User: The target is the putative HNH nuclease YajD from Bacillota.

Target sequence: MLKKTCKCGTIISYEKQHCNKCLAEIEKKRKEHQKKYDQEIRYKRDKKYHVFYKSDEWKRVKTLALVRDKGLCQWCLKEGRVRSADVVHHIQEIKKMWEKRLSLDNLVSLCHECHNRHHNKR

Starting nanobody sequence: EVQLVESGGGLVQPGGSLTLSCAASGFTFSKYVMAWYRQAPGKKRELVAGISDSGYTAYMDSVKGRFTISRDNAKNSVYLQMNSLRAEDTAVYYCAAIGVGKSTDYYWGQGTLVTVSS

The two are predicted to dock like this:
Amino acid sequence: MLKKTCKCGTIISYEKQHCNKCLAEIEKKRKEHQKKYDQEIRYKRDKKYHVFYKSDEWKRVKTLALVRDKGLCQWCLKEGRVRSADVVHHIQEIKKMWEKRLSLDNLVSLCHECHNRHHNKR
Amino acid sequence: EVQLVESGGGLVQPGGSLTLSCAASGFTFSKYVMAWYRQAPGKKRELVAGISDSGYTAYMDSVKGRFTISRDNAKNSVYLQMNSLRAEDTAVYYCAAIGVGKSTDYYWGQGTLVTVSS
């Protein structure tokens, strides 16, 4: 029965390329490389949205939405409650509908509670 | 105790200019979003322009390029410079102060009349 030495020095069957320890290390490195690659793609994709939310264009349309909504959470108001808005929310997410990122019709002023409830739902 | 007092309205010919002023008291002016609204006879009150507490301005399309909103936090005042006035700009103009964050405050002035007529 033929034997050979793995790169790490462990004696293995001749038909194998790596011992079990080296195979586990190769698989671990492959998973780590894939994870870093996925994080890099996500970073590049999300950069566009980060830049948008810091833009003067966004801050101007946010001002319009807040003034239209009188600074009040619109979902609380619909339920007969008066609560100050904390954020301006995109009704259709800009990741799904980039063309509506500056559309006043796609904006609603919300308090943190209503905004968080929406995100927890999805 | 809270007061918003508009001034500067009047009669002006088409193509003319006016500057509206709104003096505020009784609240921390620098923390409020300020806006100008207008209401023509028989019409709903409509937004004209807004300015954030940070100074970001926004305008409705009907006035963009003709009107300029500004604020002076040291004087607790907000202004509306109106140029190239048209007959459809005839309205009572209202200053508003809008609370955000932990404030539900929303204050109105009594208005100032702008009439654009030949």

Expert: All structures and effects on binding here are computed, not measured, and reflect how a structure prediction model rates the interface.

User: Numbering each chain sequentially, what does Y56I in the nanobody's CDR2 do?

Expert: Y56I ranks lower than the starting design, which remains our baseline. The binder's Y56 hydrogen-bonds to target D56 and rests against both D56 and K59 on a helix. With isoleucine, the model cannot place the nanobody reliably, so the new contacts are unknown. Losing the ring and its hydroxyl is a plausible cause.

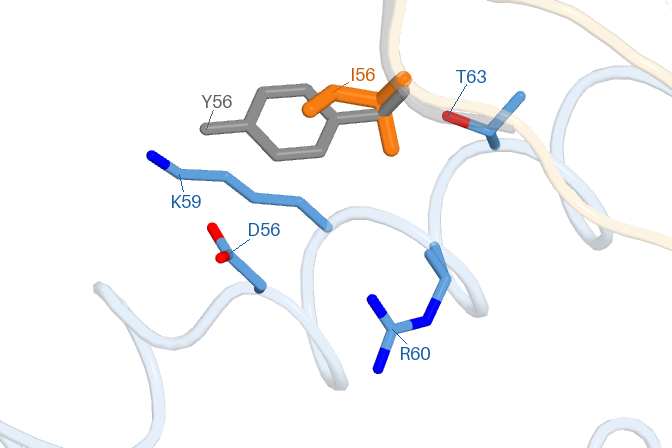
Y56I beside target D56, K59, R60 and T63, with the old side chain in gray, the new one in orange and target residues in blue. These views use one predicted model apiece and draw its polar contacts as dashes; the discussion ignores those that don't recur across predictions.

User: What about a polar side chain there, Y56N?

Expert: Y56N is predicted to weaken binding, and it too leaves the binding pose uncertain. Asparagine can form hydrogen bonds, but it is much shorter than tyrosine and probably cannot cover the same stretch of the target helix.

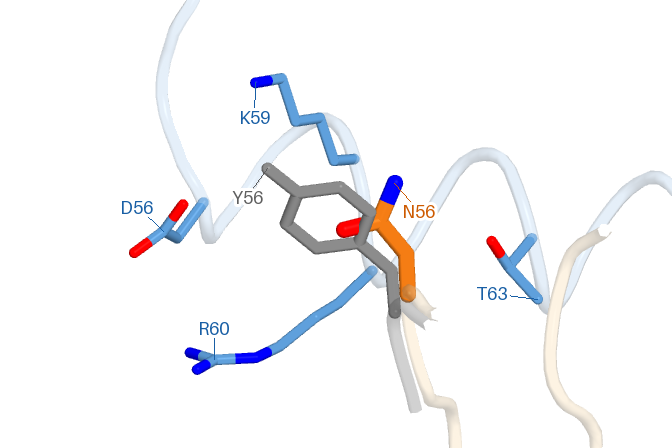
Y56N with target D56, K59, R60 and T63.

User: How does T104I in CDR3 fare?

Expert: Computed binding goes down with T104I. The binder's T104 nestles among target loop residues L72, V82, R83 and S84, whereas the variant has no dependable pose. Isoleucine keeps the branched shape but is larger and lacks the hydroxyl, so either size or polarity may matter.

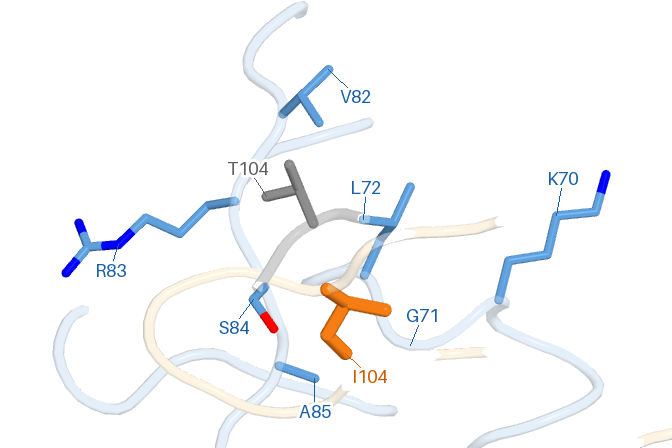
T104I overlaid on the baseline pose, near target L72, V82, R83 and S84.

User: And A58G, in CDR2?

Expert: A58G ranks far higher and becomes the baseline. The alanine lies against target T63 and L64, while glycine only grazes R60 and L64. Elsewhere, the binder's framework gains contacts: L47 reaches target R68, and M60 meets target L64 and L104. CDR3 gives up backbone hydrogen bonds from G101 to target A85 and from S103 to target S84. Removing the methyl group may let the framework settle closer to the helix, a gain that would outweigh those bonds.

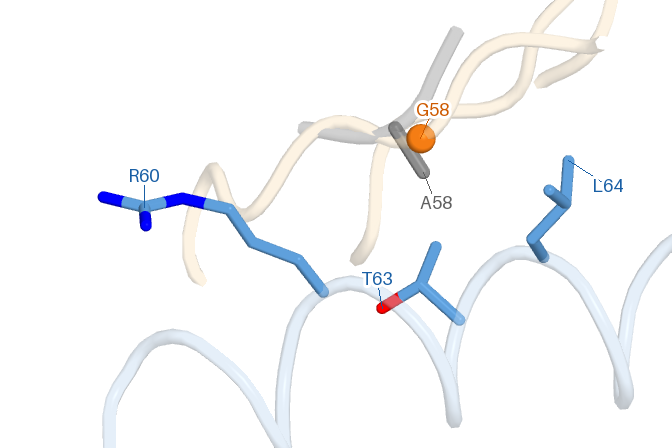
A58G with target R60, T63 and L64.

User: With A58G in place, what does T104G do?

Expert: T104G is expected to reduce affinity sharply. The threonine's contacts with target L72, V82, R83 and S84 shrink to a faint touch on L72 and S84. Glycine probably leaves this patch unfilled, and it may also make CDR3 more flexible.

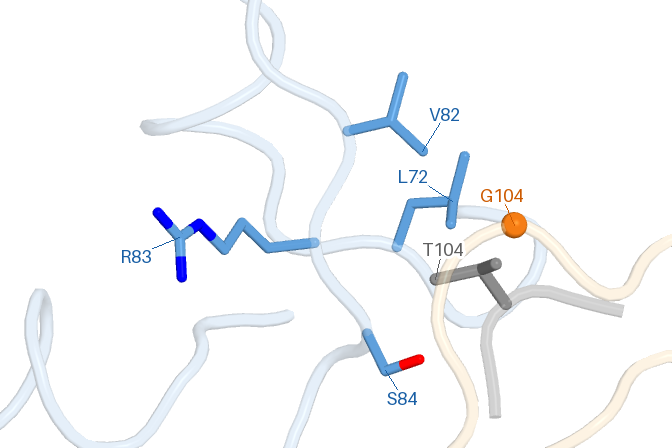
T104G with target L72, V82, R83 and S84.

User: What happens with A35I in CDR1?

Expert: A35I is far inferior by the score. The binder's A35 sits directly against target V67, and with isoleucine no convincing complex emerges. A larger hydrophobic group can suit a valine partner when there is room, but alanine may already fill the space here.

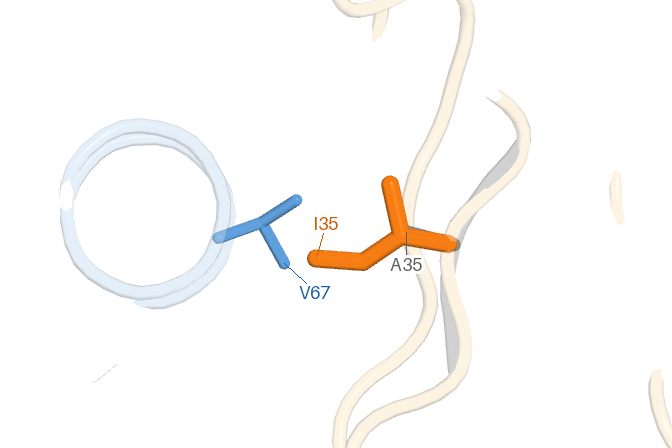
A35I superimposed on the baseline pose, beside target V67.

User: How about Y106F in CDR3?

Expert: Y106F is predicted to strengthen binding, so it joins A58G in the baseline. Either ring lies against target K70, suggesting that this contact needs no hydroxyl. The binder's K102 also gains a salt bridge to target D86. That may contribute, though the contacts do not show how removing the hydroxyl brings it about.

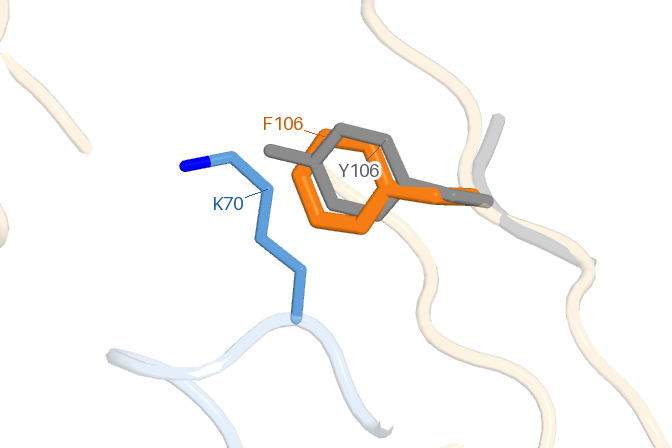
Y106F with target K70.

User: What does T104G do on this baseline?

Expert: T104G ranks lower here too. Glycine again only skims target L72 and S84. The binder's V100 picks up a contact with target L66, but its K102 loses the salt bridge to D86. Seeing a decline in both backgrounds supports a role for the threonine side chain.

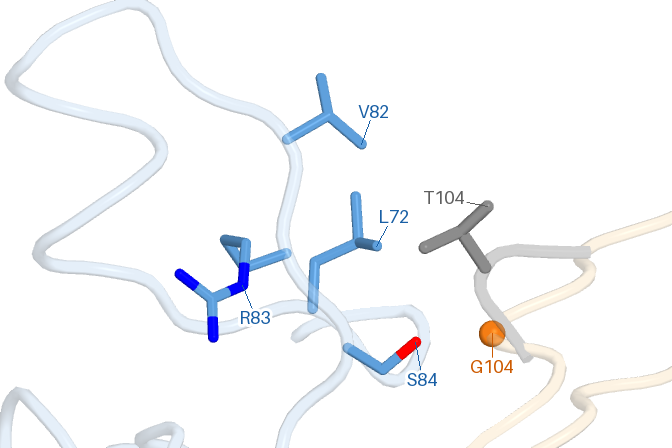
T104G in the A58G/Y106F background, with target L72, V82, R83 and S84.

User: What is the effect of T57P in CDR2?

Expert: T57P leaves computed binding about the same and is not carried forward. In this background, threonine and proline both barely reach target R60. The variant loses the hydrogen bond from binder Y56 to target D56 and the salt bridge from binder K102 to target D86, which suggests that neither is indispensable.

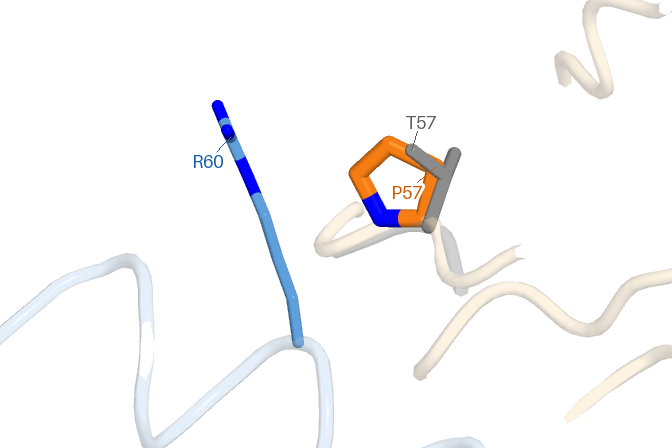
T57P with target R60.

User: Back in CDR1, how does A35V compare?

Expert: A35V is predicted to weaken binding greatly. Alanine's contact with target V67 gives way to a complex the model cannot settle on. Valine is smaller than isoleucine, but both branch close to the backbone, and both may crowd this spot.

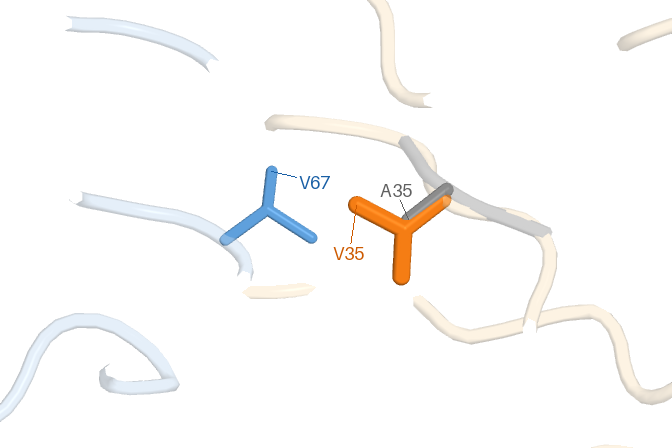
A35V overlaid on the baseline pose, beside target V67.

User: And the replacement F106E?

Expert: Computed binding goes down steeply with F106E. The ring that lies against target K70 is gone, and no trustworthy pose remains. Glutamate might seem a natural partner for lysine, but lysine also has a long hydrocarbon stem. That stem may be what both phenylalanine and tyrosine engage.

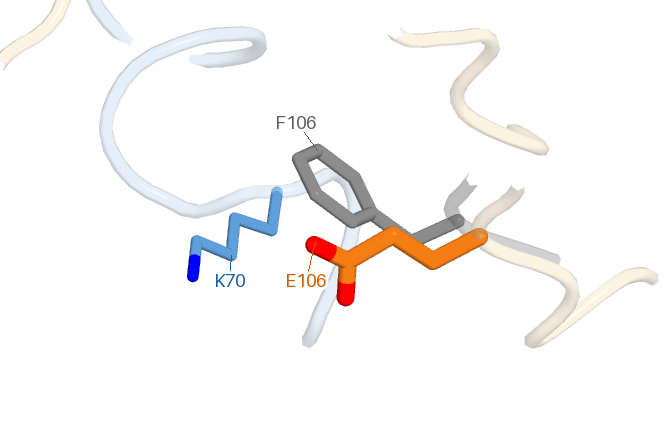
F106E with target K70.

User: What does S52G in CDR2 do?

Expert: S52G ranks far lower. Serine fits against target T63, which glycine hardly reaches, and the salt bridge from binder K102 to target D86 also disappears. Even this small side chain seems to help seat CDR2 on the helix, although added backbone flexibility could also play a part.

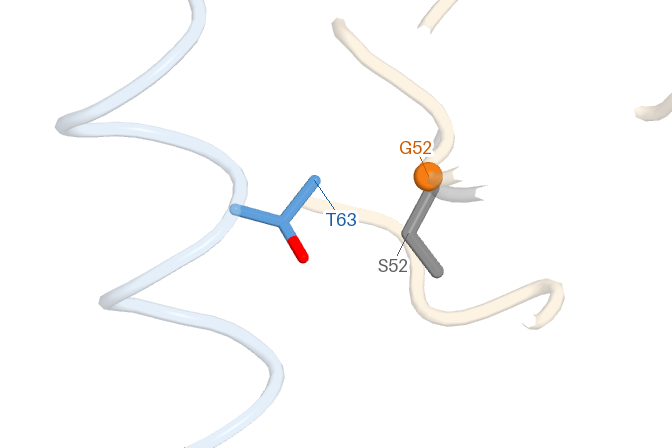
S52G with target T63.

User: How does Y56D fare?

Expert: Y56D is inferior by the score. In the current baseline, the tyrosine hydrogen-bonds to target D56 and spans D56, K59 and R60. The new aspartate keeps only the K59 contact. Its charge could suit that lysine, but it covers less surface and may be repelled by the target's own D56.

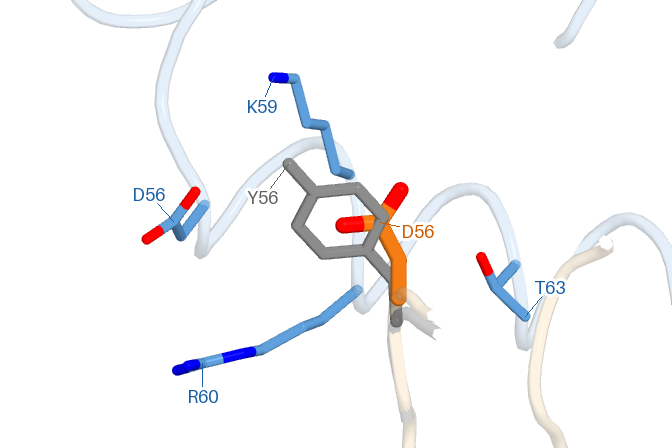
Y56D with target D56, K59, R60 and T63.

User: What about K102Y in CDR3?

Expert: K102Y is expected to reduce affinity. Lysine forms a salt bridge with D86 on a target strand, whereas tyrosine merely brushes target S84. The ring apparently finds no useful surface in exchange. Since T57P loses the same bridge with little effect, that loss may not be the whole explanation.

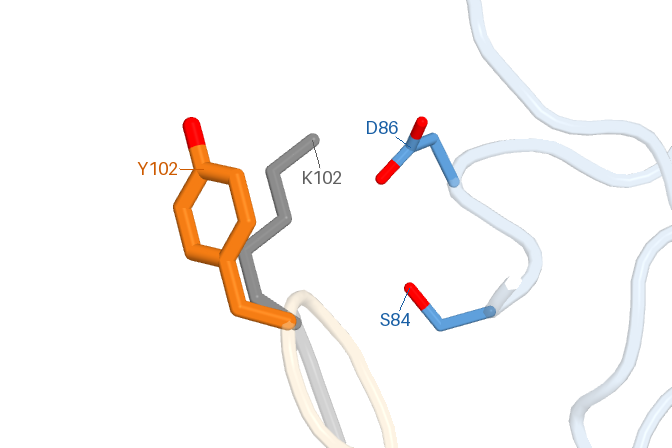
K102Y with target S84 and D86.

User: And I98G, in the same loop?

Expert: With I98G, computed binding goes down. Isoleucine touches both target V67 and K70, while glycine makes no consistent contact, and binder Y56 also loses touch with target R60. The likely cost is a gap in the hydrophobic packing around V67.

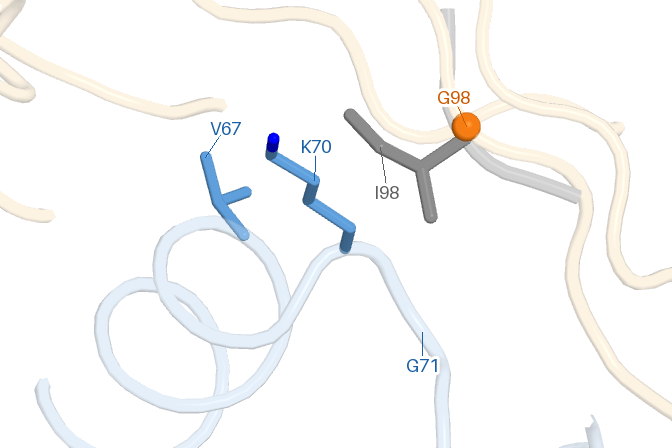
I98G with target V67, K70 and G71.

User: What happens with S52L?

Expert: S52L is predicted to weaken binding substantially. Serine sits against target T63, but the leucine variant cannot be positioned with any certainty. Taken with S52G, this suggests a narrow preference: glycine offers too little, while leucine may be too bulky or too nonpolar.

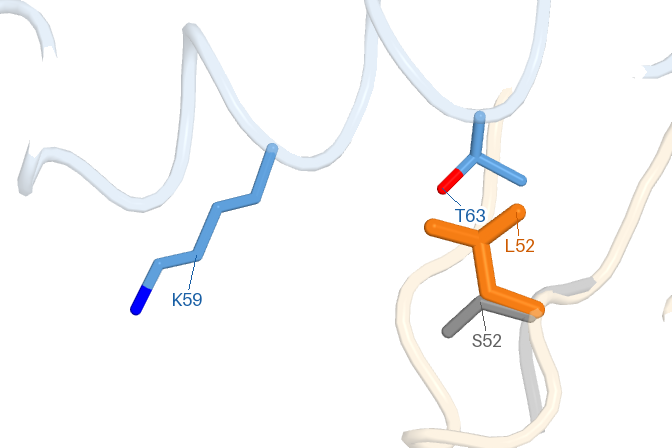
S52L placed on the baseline pose, near target K59 and T63.

User: How does Y56K compare with the baseline?

Expert: Y56K ranks much lower. The tyrosine's contacts with target D56, K59 and R60 give way to an unresolved pose. Lysine could in principle pair with target D56, but it lacks the flat ring and would bring positive charge close to K59 and R60.

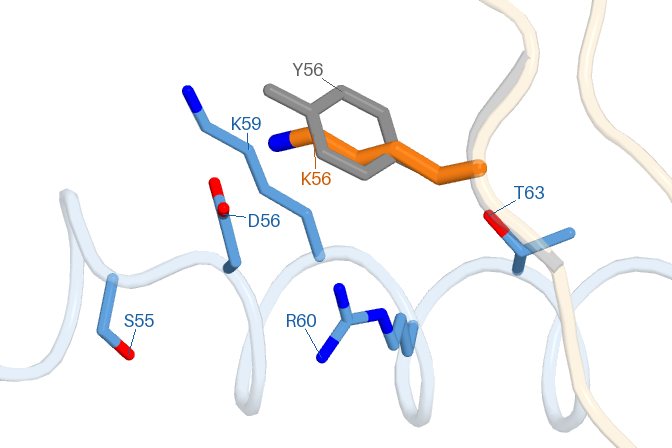
Y56K overlaid on the baseline pose, with target S55, D56, K59, R60 and T63.

User: What does Y56N do now that A58G/Y106F is present?

Expert: Y56N is far inferior by the score in this background. Asparagine retains only the contact with target K59. The binder's S52 also loses its contact with target T63, and its K102 loses the bridge to target D86. Hydrophobic, polar, acidic and basic replacements all fall short at this position, which points to tyrosine's combination of reach, ring and hydroxyl.

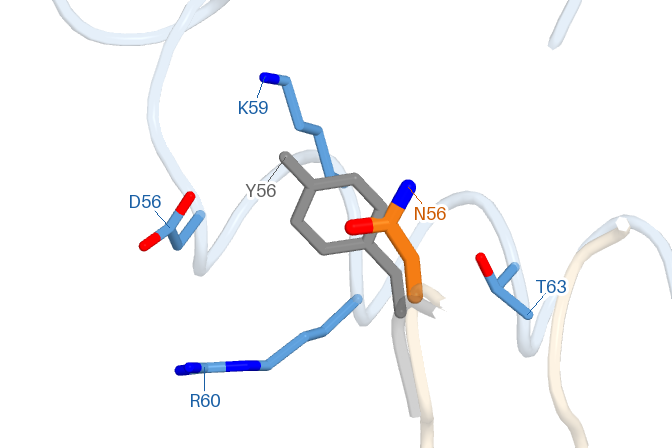
Y56N in the A58G/Y106F background, with target D56, K59, R60 and T63.

User: And V33L in CDR1?

Expert: V33L is expected to enhance affinity and enters the baseline. Valine only grazes target T63, L66 and V67, whereas leucine rests against L66 and V67. Its extra carbon plausibly gives it the reach to close a gap over this hydrophobic part of the helix.

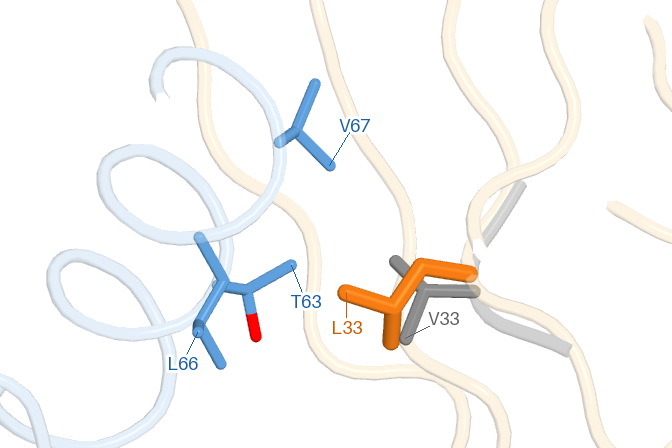
V33L with target T63, L66 and V67.

User: Which variant ranks highest overall?

Expert: V33L/A58G/Y106F does. It is far superior to the starting design by the score, and its interface is predicted with confidence.

Its sequence is: EVQLVESGGGLVQPGGSLTLSCAASGFTFSKYLMAWYRQAPGKKRELVAGISDSGYTGYMDSVKGRFTISRDNAKNSVYLQMNSLRAEDTAVYYCAAIGVGKSTDFYWGQGTLVTVSS

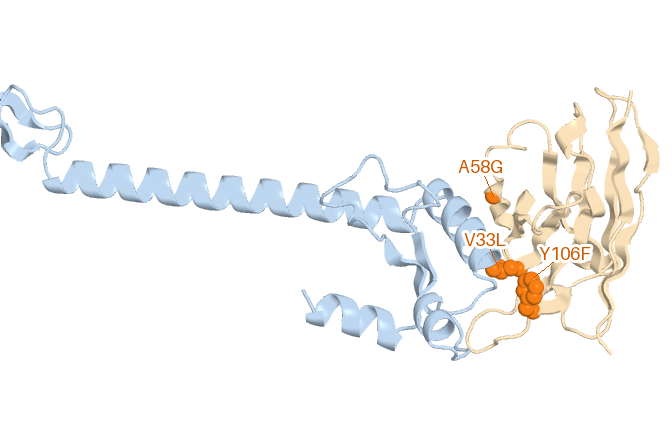
The whole final complex, with the target in pale blue, the binder in pale orange and the V33L/A58G/Y106F replacements as orange spheres.

User: What does this target want from a binder?

Expert: The predictions favor close hydrophobic cover of the target helix around L64, L66 and V67. The binder's L33, A35, L47 and I98 surround V67, its Y37 adds packing and a hydrogen bond to that residue's backbone, and its M60 meets target L64 and L104. The preferred size depends on the binder position: leucine over valine at 33, isoleucine over glycine at 98, but only alanine at 35 and glycine at 58.

Along the more polar part of the helix, they favor a small serine at binder position 52 against target T63, and tyrosine at 56 across target D56, K59 and R60. In CDR3, they favor threonine at 104 among the target's loops, phenylalanine at 106 against target K70, and lysine over tyrosine at 102 near target D86.

The changes they disfavor are branched bulk at 35, glycine or larger hydrophobic residues at 52 and 104, glycine at 98, and giving up the ring at 56 or 106, even for a charge that looks complementary to the target.